# Side-chain changes in a minibinder for phage baseplate assembly protein V

The target, phage baseplate assembly protein V: MSERHLHYDLTEDERRLSNVVLIGQVAELDATRARVRVRAGPILTGWLPFATVRAGPDRTWHAPEPGEQVVLVAPGGDLNQAVVVGSIYRDAYPPPANSPDISCTVWDDGAFVRYDRRQHHWHLSVPFDGRIVIEVGPSKIEMDDAGIRITAPRIDLN

The starting binder: SINGLSLPQFKQFKQNAEGTAQFNRDELAKDSDGEDREYYREMIQAFERAIPALQEIIDVMSQ

All structures and outcomes here are computed predictions, and none has been tested experimentally.

## The binder's phenylalanines and their surroundings

The first variant is F47→V, in the binder's second helix, where the ring rests against target residues P49, F50, A51 and V83. For predicted binding, this change is severely detrimental. The model cannot place the variant with confidence, probably because a short, branched valine cannot cover the same nonpolar patch.

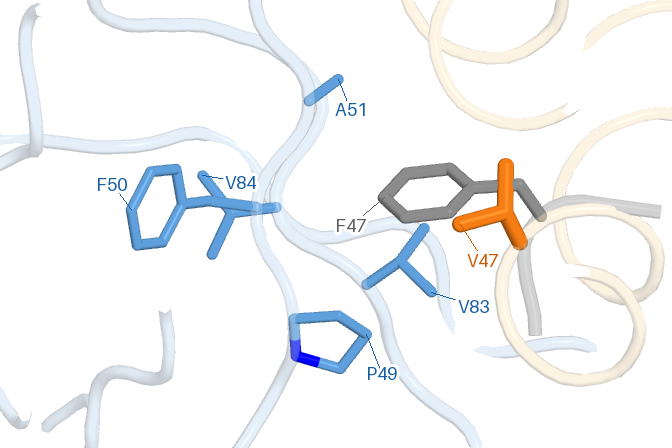
F47→V laid onto the earlier design's pose, with the old side chain gray, the new one orange and target P49, F50, A51 and V83 blue. Throughout, dashed lines are the polar contacts of just the one model drawn; only those that persist from model to model count as bonds in the text.

F23→Y adds a hydroxyl to a first-helix ring that contacts target A55, G56 and R59. Modelled binding resembles that of the running best, so the starting design stays. Tyrosine keeps the contacts with A55 and G56 but loses R59, and its hydroxyl appears to find no useful partner.

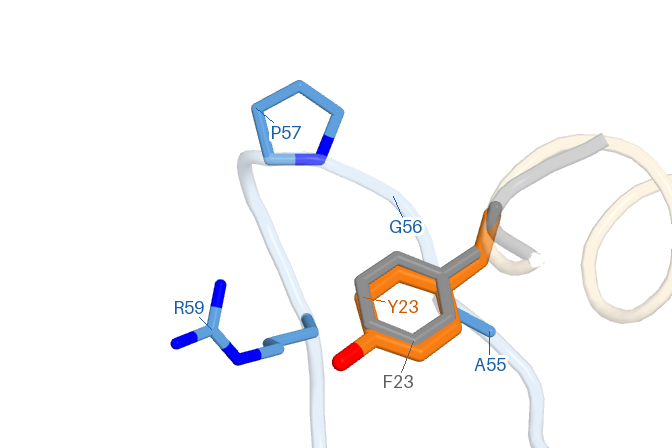
F23→Y beside target A55, G56, P57 and R59.

F13→L replaces another first-helix ring, which lies against target V71, V85 and G86. Relative to the running best, this is predicted to make a much poorer binder. No reliable bound arrangement emerges. Leucine is still hydrophobic, which suggests that the ring's breadth or flat shape matters here.

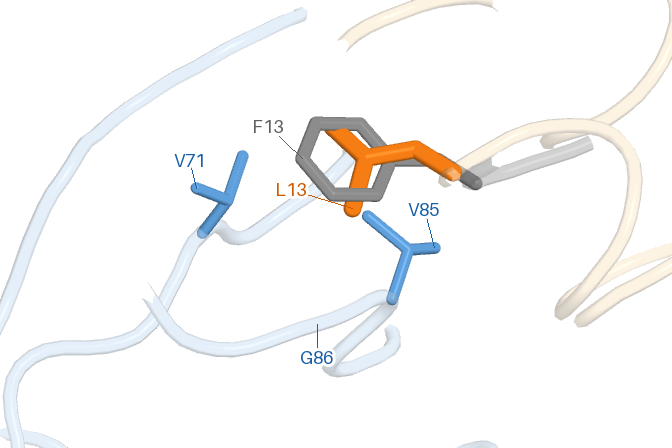
F13→L with target V71, V85 and G86.

The next variant combines F23→S and E27→M, a turn apart on the first helix. Binder F23 contacts target A55, G56 and R59, while binder E27 only grazes R59. Together the changes boost predicted binding, and this variant becomes the running best.

The serine sits against target A55 and hydrogen-bonds to its backbone, and the methionine lies over target G56 and P57. A small hydrogen-bonding group and a flexible nonpolar chain plausibly suit a loop with so little side-chain bulk, though neither change can be credited alone.

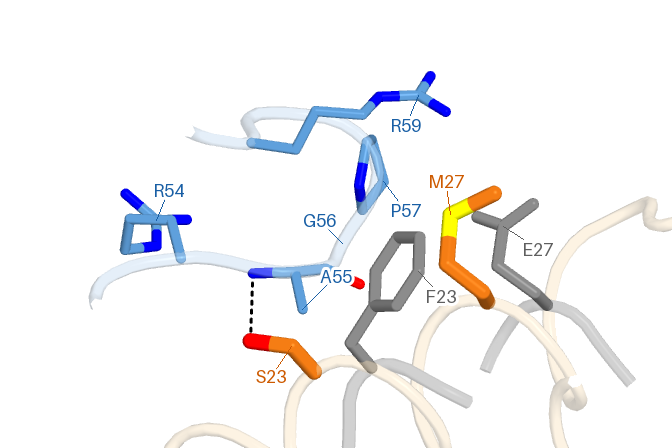
F23→S and E27→M alongside target A55, G56, P57 and R59.

## Nonpolar contacts along the target's strands

L54→Y puts an aromatic ring where the binder's second helix meets target V73. Predicted affinity after this change is sharply reduced. The model finds no convincing complex, perhaps because a rigid ring with a polar tip cannot fit where leucine does.

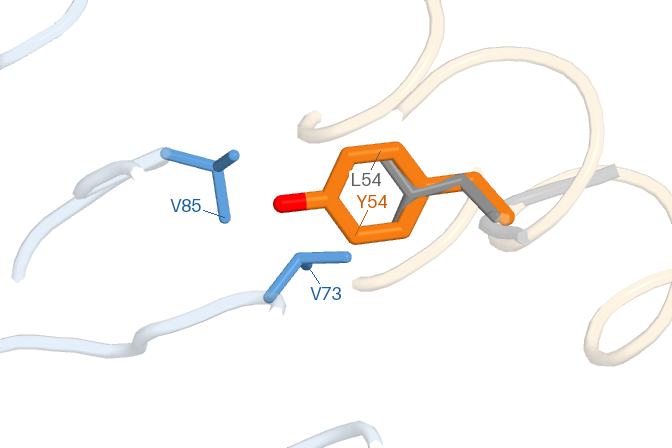
L54→Y laid onto the earlier design's pose, near target V73 and V85.

N24→V and I57→K come together. Binder N24 brushes target A55, and binder I57 rests on target L17 and V21. Per the model, the pair greatly impairs recognition of the target, leaving the binder's placement uncertain. A charged lysine among nonpolar side chains is a plausible cause, but the valine may contribute too.

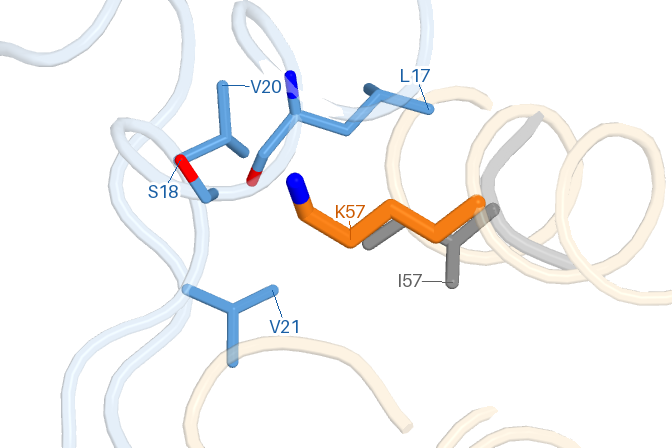
I57→K laid onto the earlier design's pose, near target L17, S18, V20 and V21.

F47→I is paired with Q63→I. The binder's ring covers target P49, F50, A51 and V83, while its terminal glutamine only skims target L10. The combination is strongly detrimental to computed binding and yields no dependable pose. The earlier valine result points toward position 47, since isoleucine also branches close to the backbone, but this variant does not separate the changes.

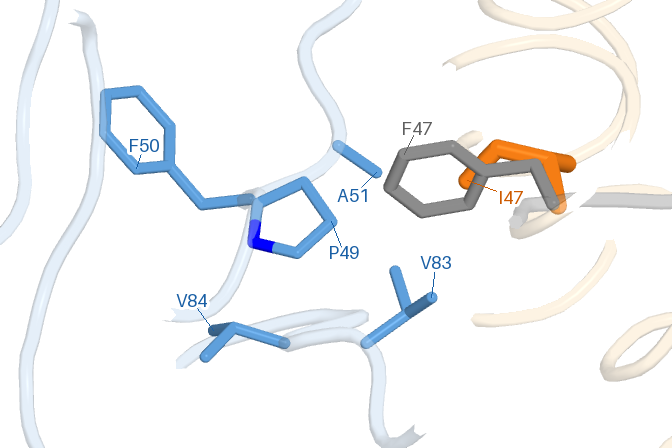
F47→I with target P49, F50, A51 and V83.

F13→L now returns in the binder carrying S23 and M27, again replacing the ring against target V71, V85 and G86. Predicted binding trails that of the running best. This time there is a pose to inspect, in which leucine reaches V71 and V85 but loses G86. That supports the idea that the ring covers surface a leucine cannot.

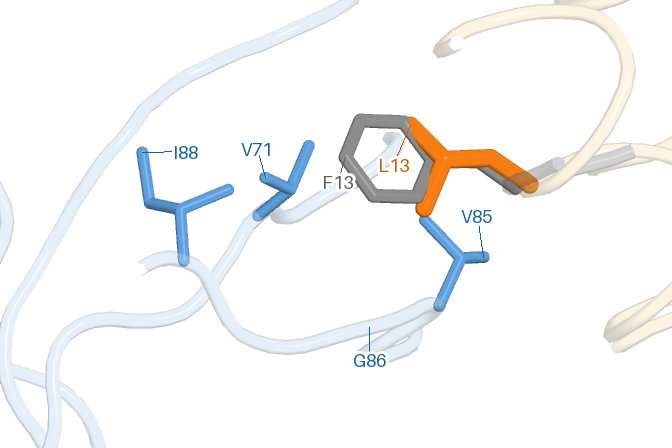
F13→L beside target V71, V85, G86 and I88.

F47→M and I57→T alter the binder's ring over target P49, F50, A51 and V83 and its isoleucine against target L17 and V21. Relative to the running best, they make a poorer binder in the prediction.

Methionine retains only target A51, and threonine scarcely reaches L17 and V21. Binder A46 gains contact with target P49 and binder R49 hydrogen-bonds to the backbone of target Q81, but binder S23 loses its bond to target A55. Thinner nonpolar coverage probably outweighs the gains, although each change's share is unknown.

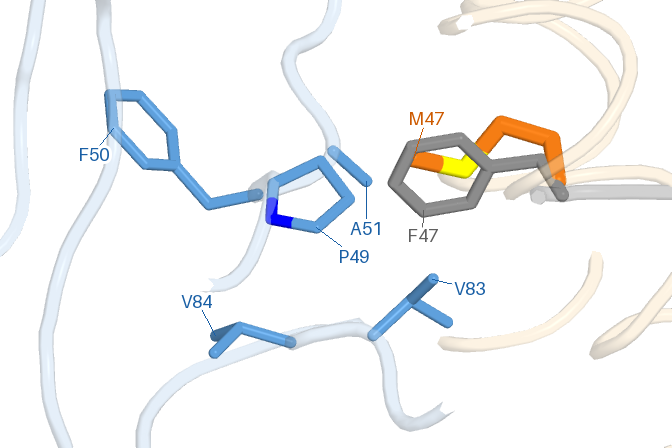
F47→M with target P49, F50, A51 and V83.

## The N-terminal loop and outer helix positions

L5→W comes with Y39→H. L5, in the binder's N-terminal loop, nestles among target I23, V71 and I88, while Y39 on its second helix lightly touches target R33, A34 and R35. In this binder, the pair greatly reduces expected binding, and the model settles on no trustworthy pose. Tryptophan may be too bulky for the leucine's site, though an effect of the histidine cannot be excluded.

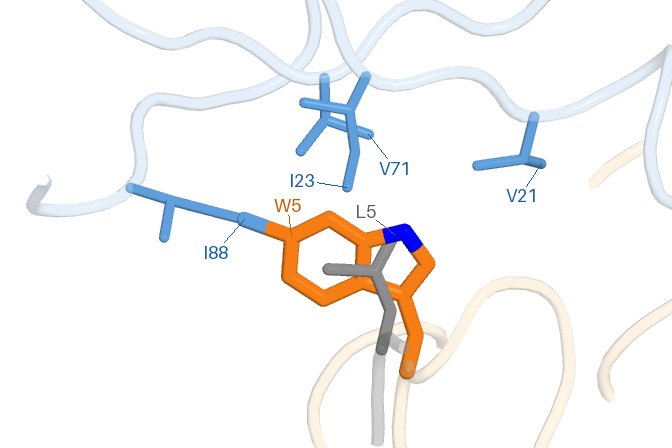
L5→W among target V21, I23, V71 and I88.

K30→A shortens a first-helix lysine that just reaches target P57. Computed affinity is essentially unchanged, and the running best keeps its lysine. Alanine makes no consistent target contact, so the original glancing touch seems to contribute little.

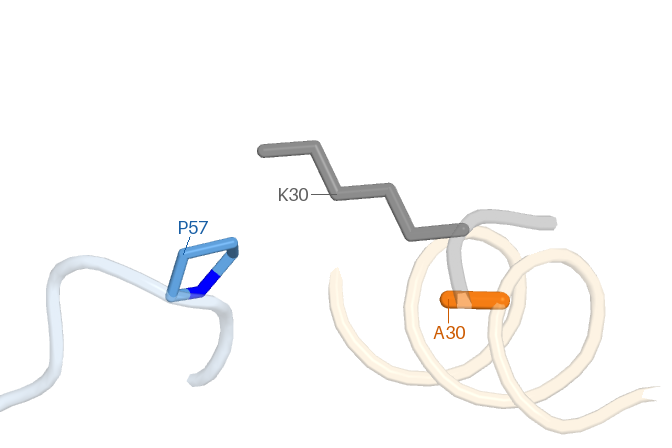
K30→A near target P57.

## Around target V73 and the target helix

L54→M changes the binder's leucine against target V73. Per the model, this probably leaves recognition intact, and it is not carried forward. Methionine touches both target V73 and V85, and binder F10 also gains contact with V73. A flexible chain seems to fit where tyrosine does not, but the added contacts bring no clear predicted benefit.

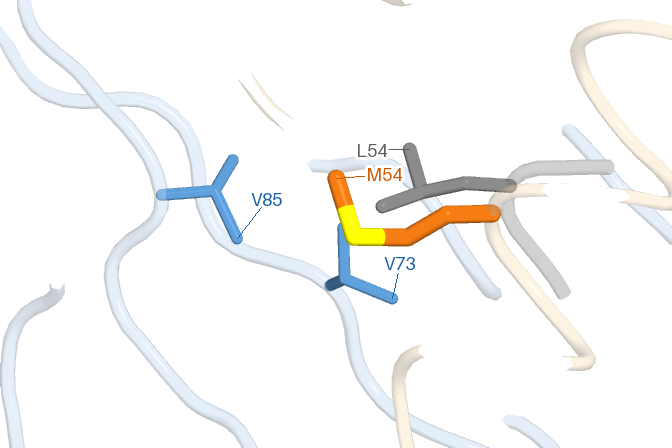
L54→M with target V73 and V85.

A53→V enlarges a second-helix residue that has only marginal contact with target V20 and V73. For predicted binding the change is beneficial, and it joins S23 and M27 in the running best. Valine now sits against target V73 and P75, although binder I57 loses its contact with target V21. The two extra methyl groups probably fill nonpolar space that alanine leaves open.

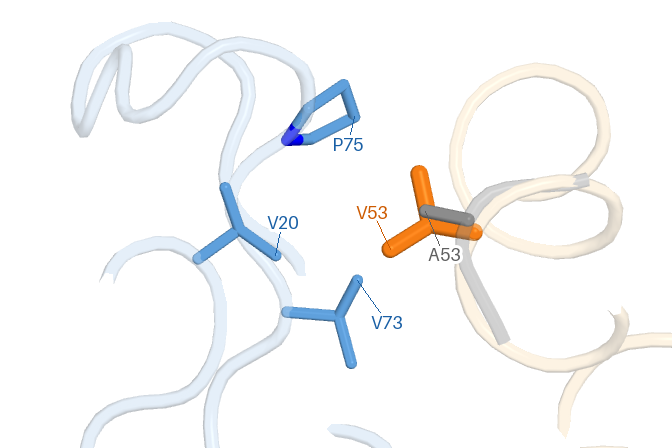
A53→V beside target V20, V73 and P75.

I2→Y changes a binder loop residue lying against L17 and S18 of the target helix. Modelled binding falls far behind that of the running best. Tyrosine contacts target L17 and V21 and hydrogen-bonds to the L17 backbone, and binder V53 gains target V20. However, binder N3 loses both its packing against target S18 and its hydrogen bond to that backbone. The ring may be making its own contacts at its neighbor's expense.

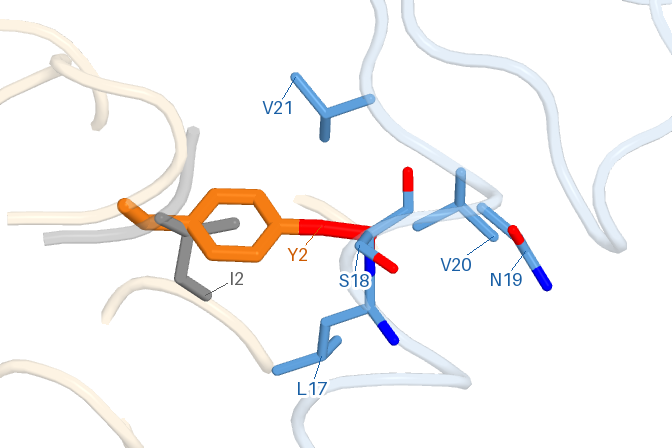
I2→Y with target L17, S18, V20 and V21.

A50→M lengthens a second-helix alanine that touches target V73. This is predicted to make a far poorer binder than the running best, with no well-defined complex. Since a lone methyl group already reaches the target, there is probably no room for methionine.

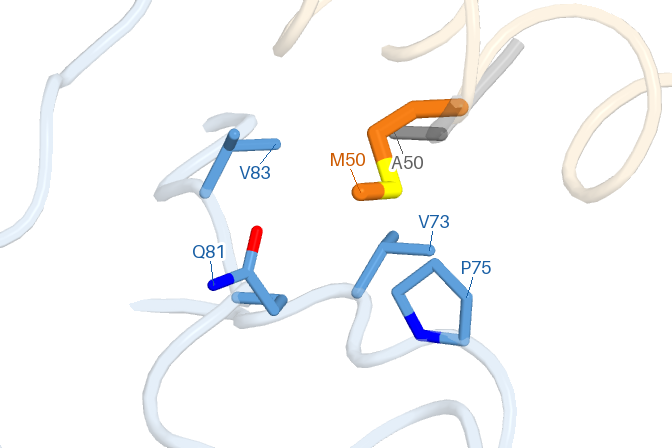
A50→M near target V73, P75, Q81 and V83.

## Positions along the edges of the interface

A46→G removes a second-helix methyl group that grazes target P49 and V83. In this binder, the change does not appreciably alter predicted binding, and alanine stays. Glycine keeps only a faint contact with V83, suggesting that the methyl supplies little of the interface.

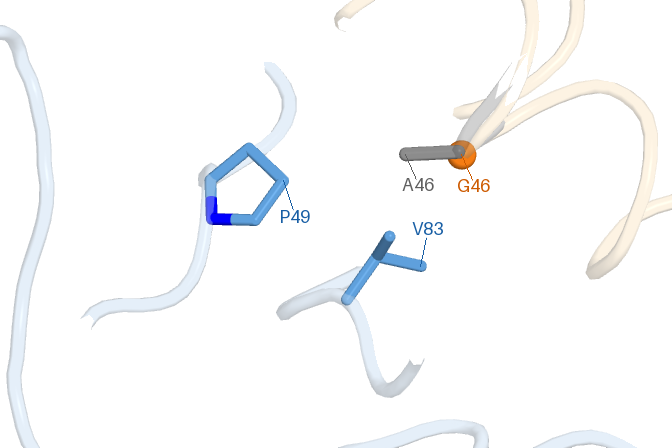
A46→G with target P49 and V83.

Y39→F and E56→G both fall on the second helix. In the running best, binder Y39 leans on target R33, while binder E56 forms a salt bridge with target R16 and contacts L17. Expected affinity after the pair is greatly reduced.

Phenylalanine only brushes target R33 and R35, and glycine loses the salt bridge and hardly meets L17, although binder V53 gains target V20. The missing charge pair and glycine's tendency to loosen helices could explain the result, but the lost tyrosine hydroxyl may also matter.

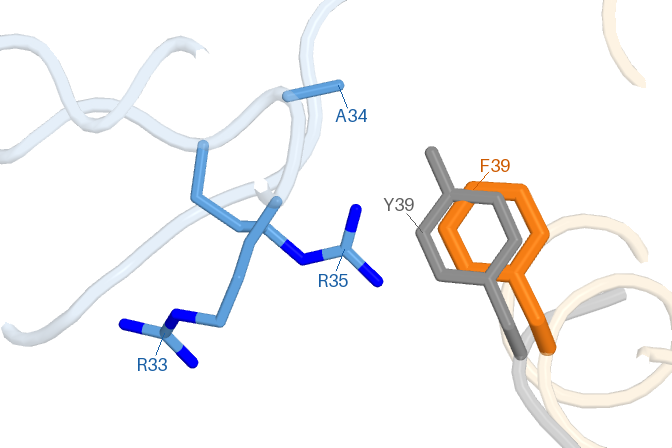
Y39→F beside target R33, A34 and R35.

I57→A trims a binder isoleucine that now rests on target L17 alone. Per the model, it enhances recognition of the target, and the variant becomes the running best.

Alanine makes only slight contact with L17. Binder S1 gains a backbone hydrogen bond to target E14, binder I2 trades target S18 for E14, and binder V53 loses target P75. Less bulk may let the N-terminal loop settle differently against the target helix, but the contacts at position 57 do not explain the gain. The earlier lysine and threonine are more polar and each comes with a second change, so they do not show that isoleucine is needed.

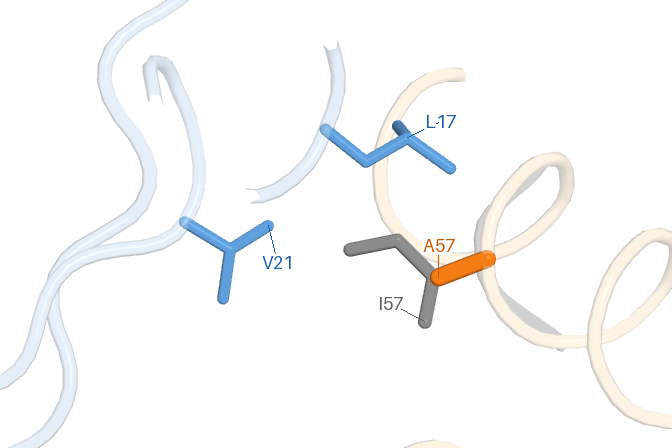
I57→A with target L17 and V21.

Q15→R adds a positive charge at a first-helix position with no lasting target contact. For predicted binding the change is neutral, and it is not kept. Arginine also stays clear of the target, which probably explains the lack of effect.

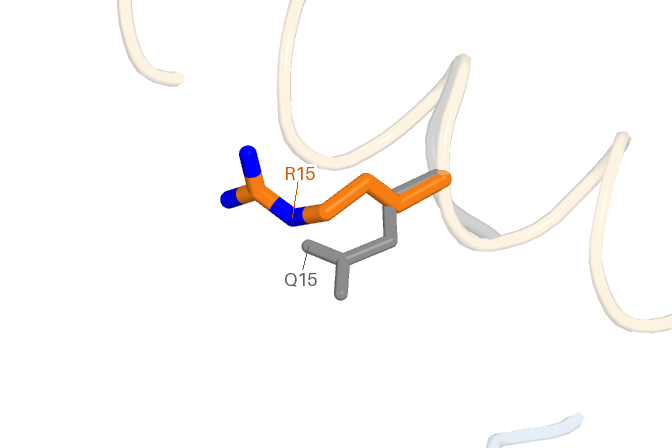
Q15→R, with no target residue close enough to be drawn.

## The interface as a whole

The best design overall carries F23→S, E27→M, A53→V and I57→A. It is predicted to bind far better than the starting design, and its interface is modelled with confidence.

Its sequence: SINGLSLPQFKQFKQNAEGTAQSNRDMLAKDSDGEDREYYREMIQAFERAIPVLQEAIDVMSQ

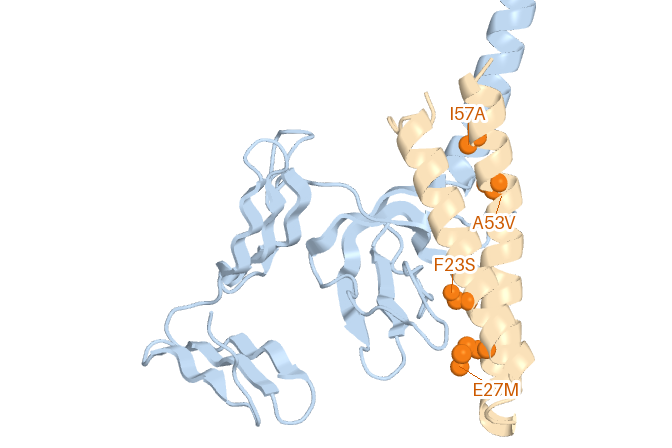
The final complex, with the target pale blue, the binder pale orange and the side chains that differ from the start as orange spheres.

The predictions favor a closely fitted nonpolar center with two binder phenylalanines, F13 against target V71, V85 and G86, and F47 against target P49, F50, A51 and V83. Every variant that swaps either ring for a nonaromatic side chain fares worse. Around target V73, the preferred size depends on the binder position: alanine at 50, valine at 53, and leucine or methionine at 54.

At the target loop from A55 to P57, they favor binder S23 and M27 as a pair, supplying a backbone hydrogen bond and nonpolar cover. Near the target helix, they favor a small alanine at binder position 57 and isoleucine at 2, with binder N3 hydrogen-bonded to the backbones of target S18 and V21. Binder L5 in its nonpolar site and the salt bridge from binder E56 to target R16 also look worth keeping, though both are tested only alongside a change at binder Y39.

The predictions argue against extra bulk in the form of tyrosine at binder position 2 or 54 or methionine at 50 and, less certainly, against tryptophan at 5 or lysine at 57. They show little to gain from the changes tried at binder positions 15, 30 and 46.